A valine on one of this target's helices is the busiest spot in the site: five side chains of the starting nanobody crowd around it. The target is the toxin RelG from *Flavisolibacter ginsenosidimutans*.

Target sequence: MYKVFVSEKVENEVKKIPIQYAKKIVEKINLLSENPRPYGNNKLSGFDNLYRIRVGIYRIIYTIEDEILTVEVVKVDHRNSAYK

Starting nanobody: QVQLQESGGGLVQAGGSLRLSCAASGGTSNFGAIGWFRQAPGKEREFVAASRIISGSTYYADSVRGRFTISRDNAKNTVYLEMNSLKPEDTAVYYCAAKAFERSSVYSESYYYFWGQGTQVTVSS

Co-folded model of the target and the binder:
């Protein structure tokens, strides 16, 4: 199984999200421990090991390090926001 | 899908003991903590106890410290609340809750996104 890291910054981003979406986001993040490349994932072009999955109007941006079985959640925000 | 189901509530005399159980399903192994909250009639829901899943560290409200013990059985994905020396003031609906992430406070219910339906505990005087 992969170890999934979520920083306090990302946790606070999720806390600002309405609860019905926040619950779905948390469930998707938790499932990354079993499958870091679930159906509907996109590898972001121009970035090494950067991936996106969507939950309604929100997106989860994360990295995968297969050699150490690690996922790091980088950002959770509204999917219309530009990622930098 | 994450689901939590409480059991073990009931009526008990003051000074008595009761054990609550919370069965977790739907993959809670990456969650920060499992905890217990309670709500008495006309009052806000309050923190009772929590256990961090990875470290096993335990946390208690001052009102229950020394009387209540939280524990986990990892093989059964179940968290227990052993309640001793019960008082009428402990009468409430007790909720099991799952805290999604590790870093935030275990005391604040705003970090717990998954909740059971609750089980009634009534302590007669």
């Amino acid at each position: 199984m992969y170890k999934v890291f979520v920083s306090e910054k990302v946790e606070n981003e999720v806390k600002k999200i309405p609860i019905q979406y926040a619950k779905k986001i948390v469930e998707k993040i938790n499932l990354l421990s079993e499958n870091p490349r679930p159906y509907g994932n996109n590898k972001l072009s121009g970035f090494d090991n950067l991936y996106r999955i969507r939950v309604g109007i929100y997106r989860i941006i994360y990295t995968i390090e297969d050699e150490i079985l690690t996922v790091e959640v980088v950002k959770v925000d509204h999917r219309n926001s530009a990622y930098k | 899908q994450v689901q939590l189901q409480e059991s073990g509530g009931g009526l008990v005399q003051a000074g008595g003991s009761l054990r609550l159980s919370c069965a977790a399903s739907g993959g809670t192994s990456n969650f920060g903590a499992i905890g217990w909250f309670r709500q008495a009639p006309g009052k806000e829901r309050e923190f009772v106890a929590a256990s961090r899943i990875i470290s096993g560290s335990t946390y208690y409200a001052d009102s229950v410290r020394g009387r209540f013990t939280i524990s986990r059985d990892n093989a059964k994905n179940t968290v227990y609340l052993e309640m001793n020396s019960l008082k009428p003031e402990d009468t409430a609906v007790y909720y099991c809750a799952a805290k999604a992430f590790e870093r935030s406070s275990v005391y604040s219910e705003s970090y717990y996104y998954f909740w059971g339906q609750g089980t009634q505990v009534t302590v007669s005087s």

That valine is V26. Around it lie greasy V6, V14 and I19, with charged E11, K15, K23 and E27 close by. The binder reaches this patch mainly through its third loop (CDR3), where F101, Y113 and F114 do most of the packing. Its first loop (CDR1) sits towards N30 and S33 of the target. Numbering runs sequentially along each chain, not in an antibody scheme.

Structures and verdicts on binding alike are computed; nothing here is measured. Each mutant is compared with the parent sequence, the best design so far, and replaces it only if predicted to bind better.

## G26D/F114Y

G26, in CDR1, only grazes target N30. F114, late in CDR3, packs on K23, V26 and E27. With both swaps applied, predicted contact with the target weakens greatly, and the parent stays. The model no longer settles on a binding pose, so there are no new contacts to read. The tyrosine's added polarity beside V26 may hurt, but the new charge at 26 could matter as much.

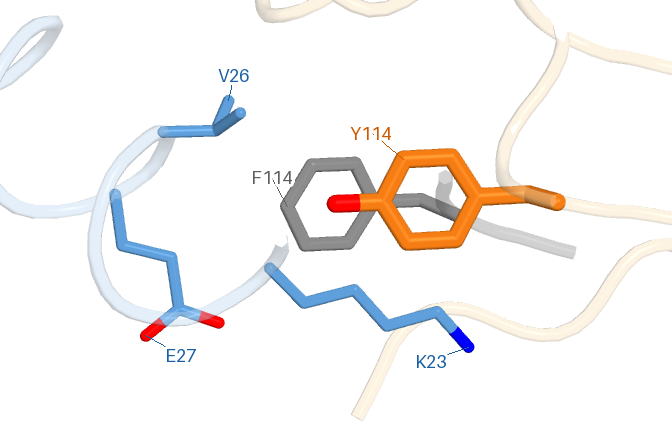
F114Y, with the old side chain in gray, the new one in orange and target residues K23, V26 and E27 in blue. Here and below, any dashes link polar atoms that lie close in one sampled model; the text counts only contacts that most of the models share.

## F31L/S104N/Y113H

In CDR1, F31 packs on V26 and N30. In CDR3, S104 hydrogen-bonds to E11 through both backbone and side chain, while Y113 packs on V14, I19 and V26. Predicted binding by this mutant trails the parent's by a wide margin, and the parent stays. Again no dependable pose emerges. Histidine is smaller and more polar than tyrosine, a plausible handicap among V14, I19 and V26, though the three swaps can't be separated.

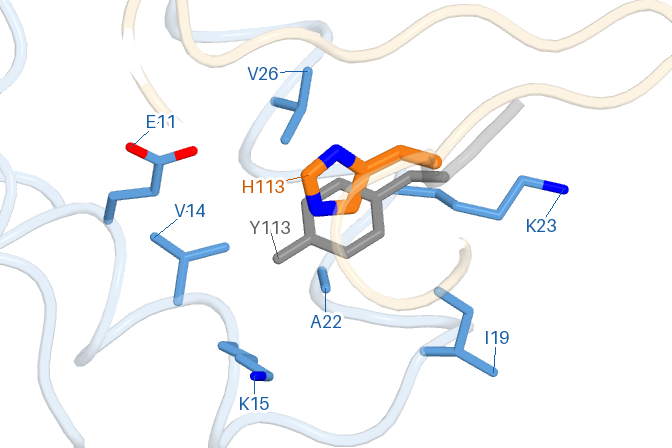
Y113H laid onto the earlier design's pose, near E11, V14, I19 and V26 of the target.

## F31S

This swap tests F31 alone, which packs on V26 and N30 in the parent. Once it is adopted, the binder is expected to bind more loosely, a clear loss though not among the largest, and the parent stays. S31 keeps only a slight touch on N30 and loses V26. Serine is probably too small and polar to replace the ring's packing.

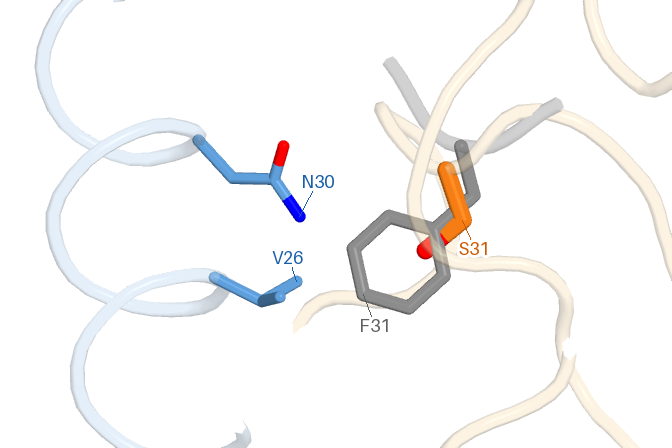
F31S beside V26 and N30 of the target.

## Y111V/F114Y

Y111, in CDR3, packs on K15 and hydrogen-bonds to it; F114 packs on K23, V26 and E27. When both are swapped, predicted contact with the target weakens severely. The parent is kept. No reliable pose is found. Valine cannot hydrogen-bond to K15 through its side chain, which may contribute, but F114Y is present here too and the loss cannot be divided.

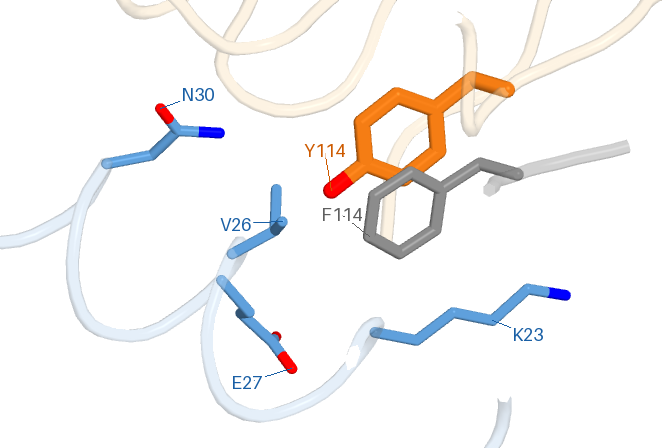
F114Y near K23, V26, E27 and N30 of the target.

## A100D

A100 sits early in CDR3 and packs on V26. Predicted binding by the mutant falls far behind the parent's, so the parent remains. The modelled complex has no trustworthy pose. As this is a single swap, the loss belongs to it: a negative charge is likely unwelcome against a greasy valine.

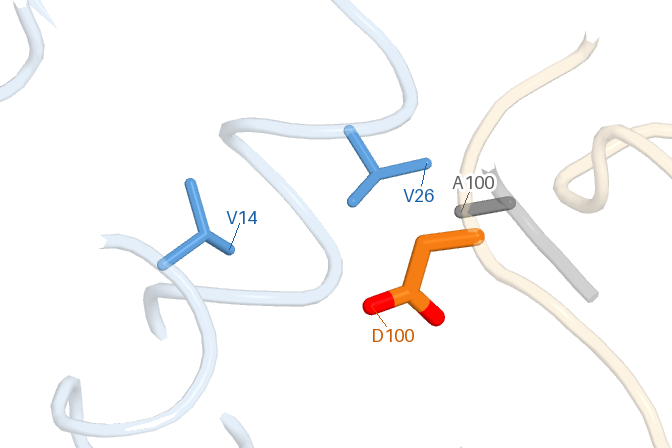
A100D beside V14 and V26 of the target.

## G32P/Y111N

G32, in CDR1, makes no steady contact with the target. Y111 packs on K15 and hydrogen-bonds to it. With this pair in place, the binder is predicted to bind more tightly, and the mutant becomes the parent. P32 now lightly touches N30, and N111 keeps the hydrogen bond to K15 without the packing. Y113 gains packing on A22, but the backbone hydrogen bonds from G27 to N30 and from S104 to E11 disappear. These contacts don't explain the gain.

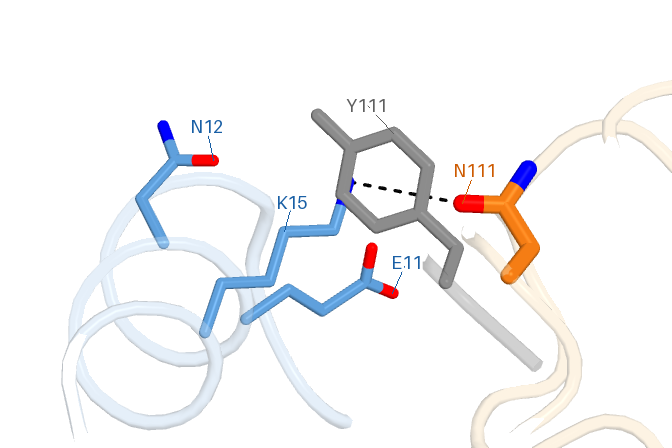
Y111N near E11, N12 and K15 of the target.

## T28K/F31Y/F101Q

T28 packs on target L31. F31 now only brushes V26 and N30, while F101 packs on V6, E11, V14 and V26. With all three swapped, contact with the target is predicted to weaken drastically; the parent stays. The pose is lost. Glutamine is polar where F101 meets three valines, a likely problem, although the other swaps may share the blame.

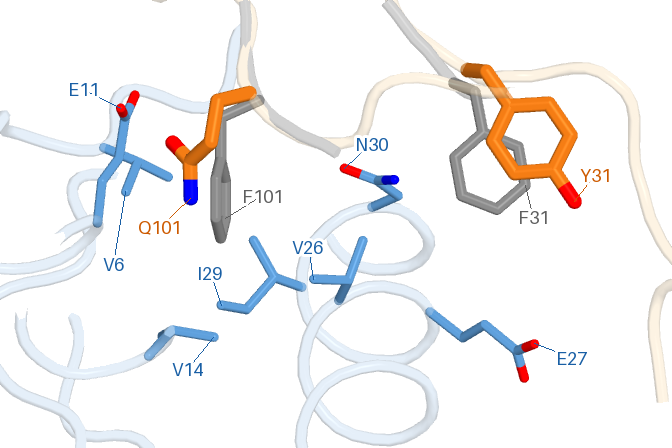
F101Q and F31Y laid onto the earlier design's pose, near V6, V14, V26 and N30 of the target.

## P32A

P32 lightly touches target N30. The mutant's predicted binding trails the parent's by a large margin, and the proline is kept. A32 has no steady contact. F31 gains packing on N30, while R103 loses its salt bridge with E8. Such small changes don't account for so large a drop, but the swap is isolated: in this parent, proline is clearly favored over alanine.

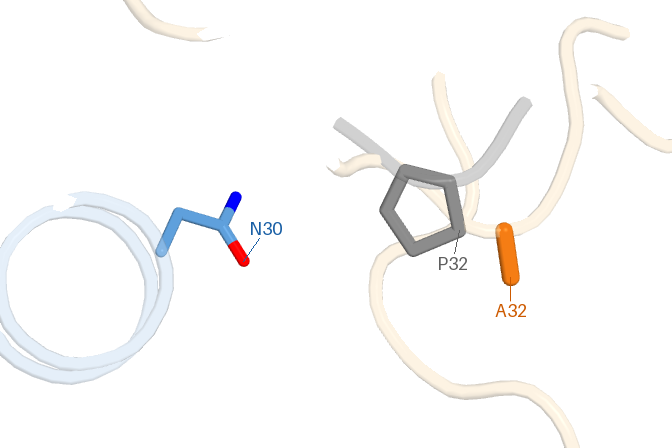
P32A beside N30 of the target.

## T28Y/F101Y/S104R

T28 packs on L31, F101 packs on V6, E11, V14 and V26, and S104 just touches E11. Once these swaps are adopted, the binder is expected to bind about as before, so the parent stays. R104 forms a salt bridge with E11, opposite charges pairing. Y28 adds E34 to its packing, and A100 gains a backbone hydrogen bond to N30. Against that, Y101 loses V14, N111 loses its bond to K15, and Y113 drops I19 and A22. Gains and losses may roughly cancel.

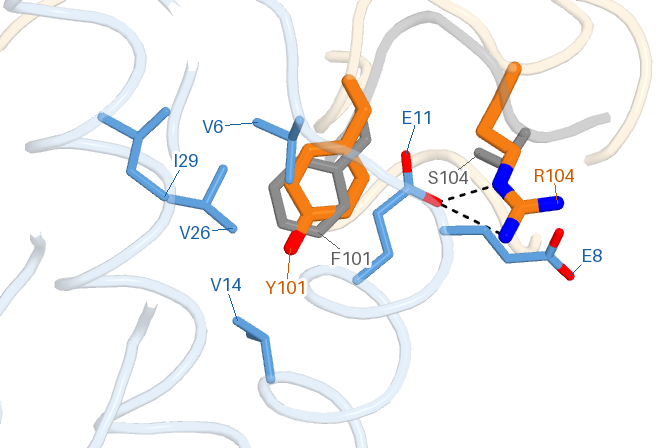
F101Y and S104R near V6, E11, V14 and V26 of the target.

## F101L

F101 packs on V6, E11, V14 and V26. When leucine replaces it, predicted contact with the target weakens greatly, and the parent stays. L101 still packs on E11, V14 and V26 but gives up V6. Leucine is greasy but smaller and not aromatic, so it probably fills this pocket less well.

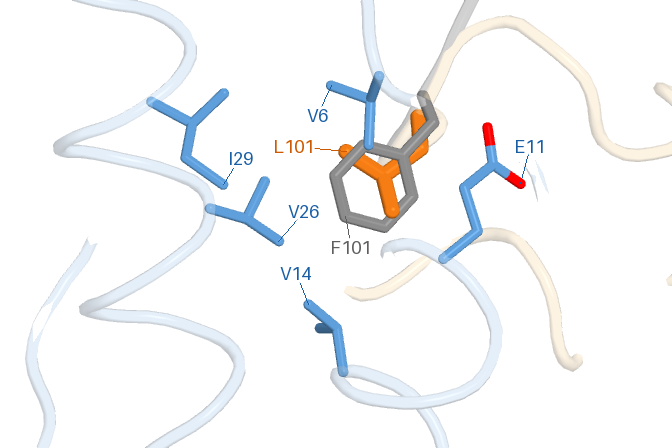
F101L near V6, E11, V14 and V26 of the target.

## A100G

A100 packs on V26, and here its side chain is removed altogether. Predicted binding by the mutant surpasses the parent's, and G100 is carried forward. The backbone of G100 hydrogen-bonds to N30, F101 reaches I29, and Y113 hydrogen-bonds to E11. R103 loses its salt bridge with E8, and Y113 its packing on I19. The smaller residue may let the loop sit closer to the helix.

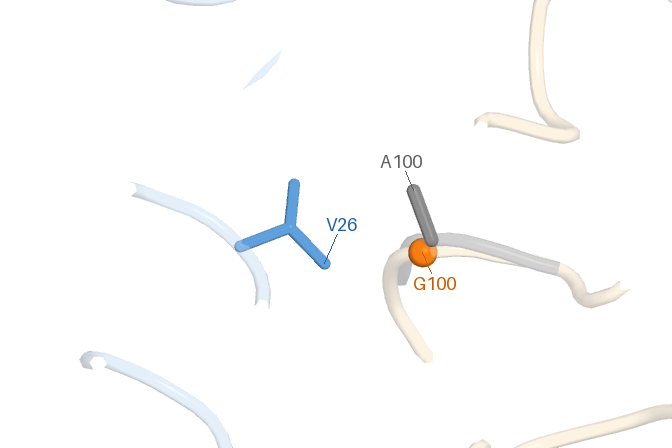
A100G beside V26 of the target.

## F31N/N111G

F31 now only skims target N30, and N111 hydrogen-bonds to K15. With both swaps, the binder is predicted to bind far more loosely, and the parent stays. N31 touches N30 as lightly as before. G111 merely grazes E11, having no side chain to bond with K15, and Y113 loses its hydrogen bond to E11. The lost polar contacts may explain part of the drop.

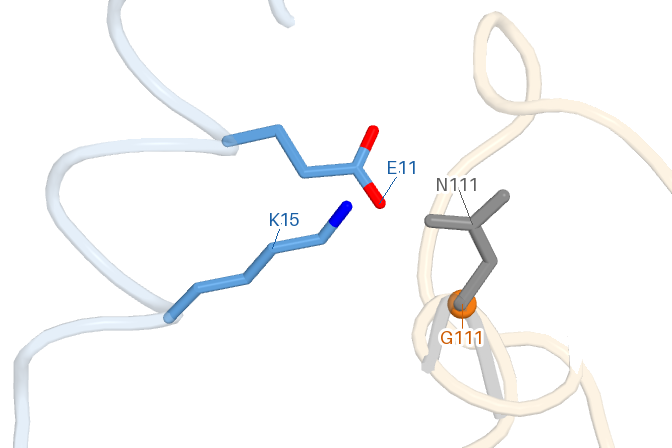
N111G near E11 and K15 of the target.

## N30F/S110T/F114H

The binder's N30, in CDR1, packs on the target's own N30 and on E34, and hydrogen-bonds to S33, E34 and the backbone of target N30. S110 hydrogen-bonds to K15; F114 packs on K23, V26 and E27. Contact with the target is predicted to weaken sharply, and the parent stays. F30 moves to M1, T110 only brushes K15, and H114 keeps K23 alone. Polar histidine probably suits V26 poorly, but three swaps share this result.

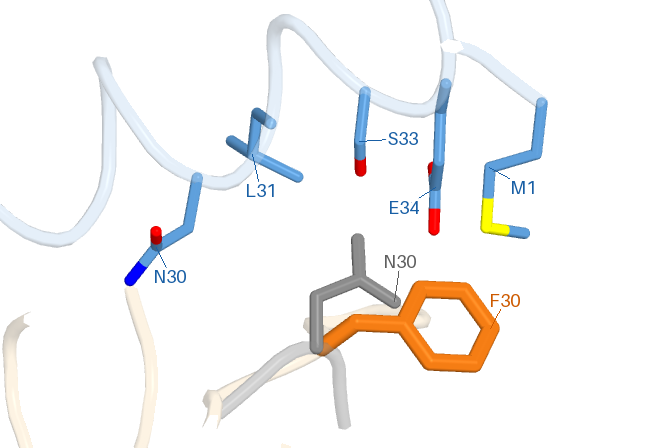
N30F near M1, N30, S33 and E34 of the target.

## P32T/R103M

P32 lightly touches N30, and R103, in CDR3, lightly touches V6. Predicted binding by the mutant matches the parent's closely, so the parent is retained. T32 loses its slight contact, while M103 just reaches F5 as well as V6. Little changes at the interface, in keeping with the even result.

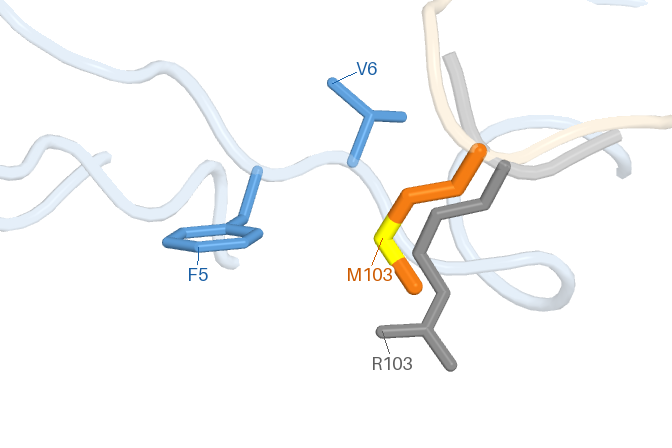
R103M near F5 and V6 of the target.

## F31T/I54R/R103F

F31 skims N30, I54 in the second loop (CDR2) has no steady contact, and R103 lightly touches V6. Once these swaps are adopted, the binder is expected to bind more tightly, and the mutant becomes the parent. F103 packs on F5, Q1 packs on K23, R54 grazes M1, and T31 touches nothing steadily. Aromatic packing on F5 is a likely contributor, but it isn't isolated.

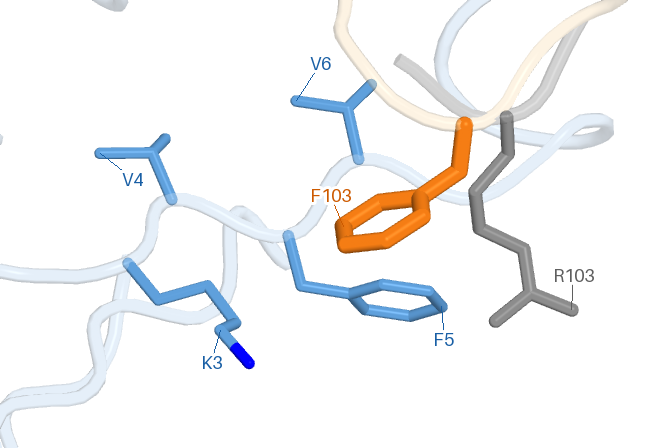
R103F near K3, V4, F5 and V6 of the target.

## F103L/F114M

F103 packs on F5, and F114 on K23, V26 and E27. With both swapped, predicted contact weakens heavily, and the parent stays. L103 only grazes F5, V6 and S7; M114 keeps K23 but loses V26 and E27. Q1 and V2 also lose their contacts with E27. Both replacements are greasy but not aromatic, which suggests that greasiness alone is not enough.

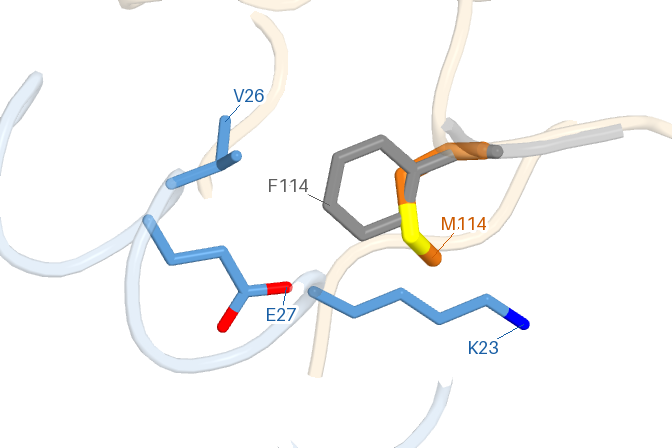
F114M near K23, V26 and E27 of the target.

## N30F/S104N

The binder's N30 packs on target N30 and E34 and hydrogen-bonds to E34; S104 hydrogen-bonds to E11. The mutant's predicted binding lags far behind the parent's, and the parent stays. The whole pose shifts. F30 barely meets N30, N104 grazes K15, and G100 loses its backbone bond to N30. Phenylalanine may be too bulky at 30, but S104N may be equally responsible.

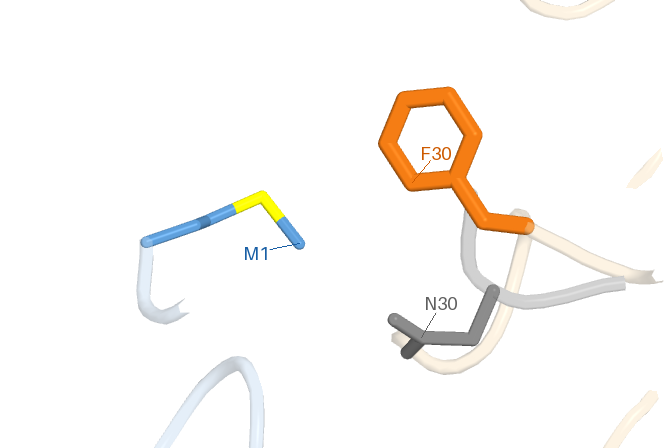
N30F near M1 of the target, with the old binder laid onto the new pose.

## F101W/F114L

F101 packs on V6, E11, V14, V26 and I29; F114 packs on K23, V26 and E27. With both replaced, the binder is predicted to bind much more loosely, and the parent stays. No pose holds up. Tryptophan may be too large for the space F101 fills, though F114L could also be at fault.

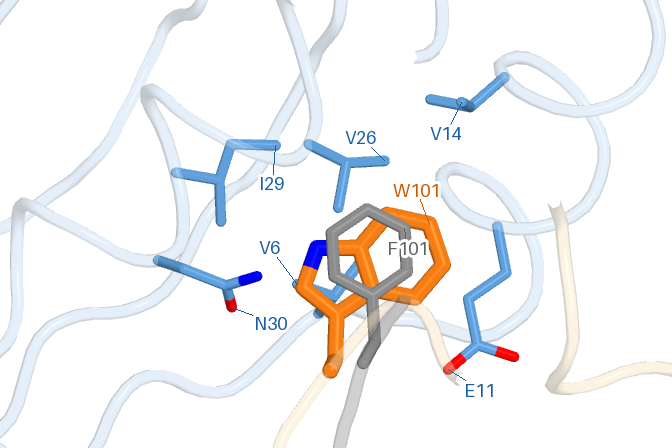
F101W near V6, E11, V14, V26 and I29 of the target.

## N30V/K99L

The binder's N30 packs on target N30 and E34 and hydrogen-bonds to E34. K99, at the start of CDR3, has no steady contact. With this pair, contact with the target is predicted to strengthen, and the mutant is carried forward. V30 packs on N30, L31 and E34; S29 takes up a hydrogen bond to E34, P32 packs on N30, and F103 adds V4. L99 still touches nothing steadily. A small greasy side chain plausibly suits L31, though K99L may also contribute.

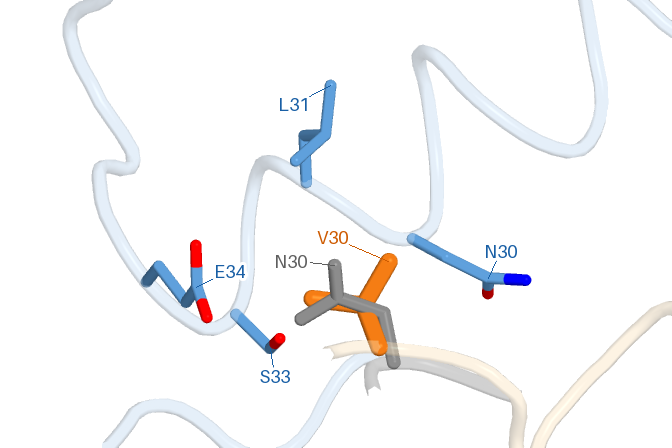
N30V near N30, L31, S33 and E34 of the target.

This last mutant is the best design overall, predicted to bind far better than the starting nanobody, with a confidently modelled interface.

Final design: QVQLQESGGGLVQAGGSLRLSCAASGGTSVTPAIGWFRQAPGKEREFVAASRIRSGSTYYADSVRGRFTISRDNAKNTVYLEMNSLKPEDTAVYYCAALGFEFSSVYSESNYYFWGQGTQVTVSS

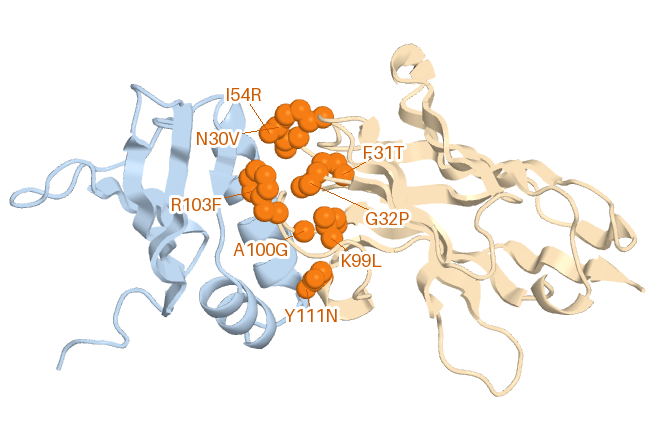
The whole final complex, with the target in pale blue, the binder in pale orange and the side chains that differ from the start as orange spheres.

## What this target wants from a binder

The predictions favor a greasy, aromatic core on V26 and its neighbors. F101 is the firmest case: leucine alone costs a great deal, and tyrosine appears only in a mutant that breaks even. F114 looks just as important, since tyrosine, histidine, methionine and leucine all appear in losing mutants, but never alone. Y113 is best left as it is, on thinner evidence.

Position 100 should be tiny. Glycine beats alanine, and aspartate fails. At 103, phenylalanine packs along K3, V4 and F5 in the final design and looks better than arginine or leucine, though no trial isolates it.

The rim wants polar partners. S104 and Y113 hydrogen-bond to E11, and S110 and N111 to K15. Arginine at 104 can pair with E11, but without a net gain in its one mutant. Valine and glycine at 111 both come with large losses.

In CDR1, a small greasy valine at 30 meets N30, L31 and E34, while phenylalanine there loses twice in company. Proline at 32 clearly beats alanine, yet threonine passes in a later parent alongside R103M, so its value may depend on the surroundings. F31 matters in the starting design but can become threonine once it barely touches the target.

What to avoid, on these predictions, is charge or added polarity against V26, bulk at position 30, and trading the core's aromatic rings for merely greasy side chains.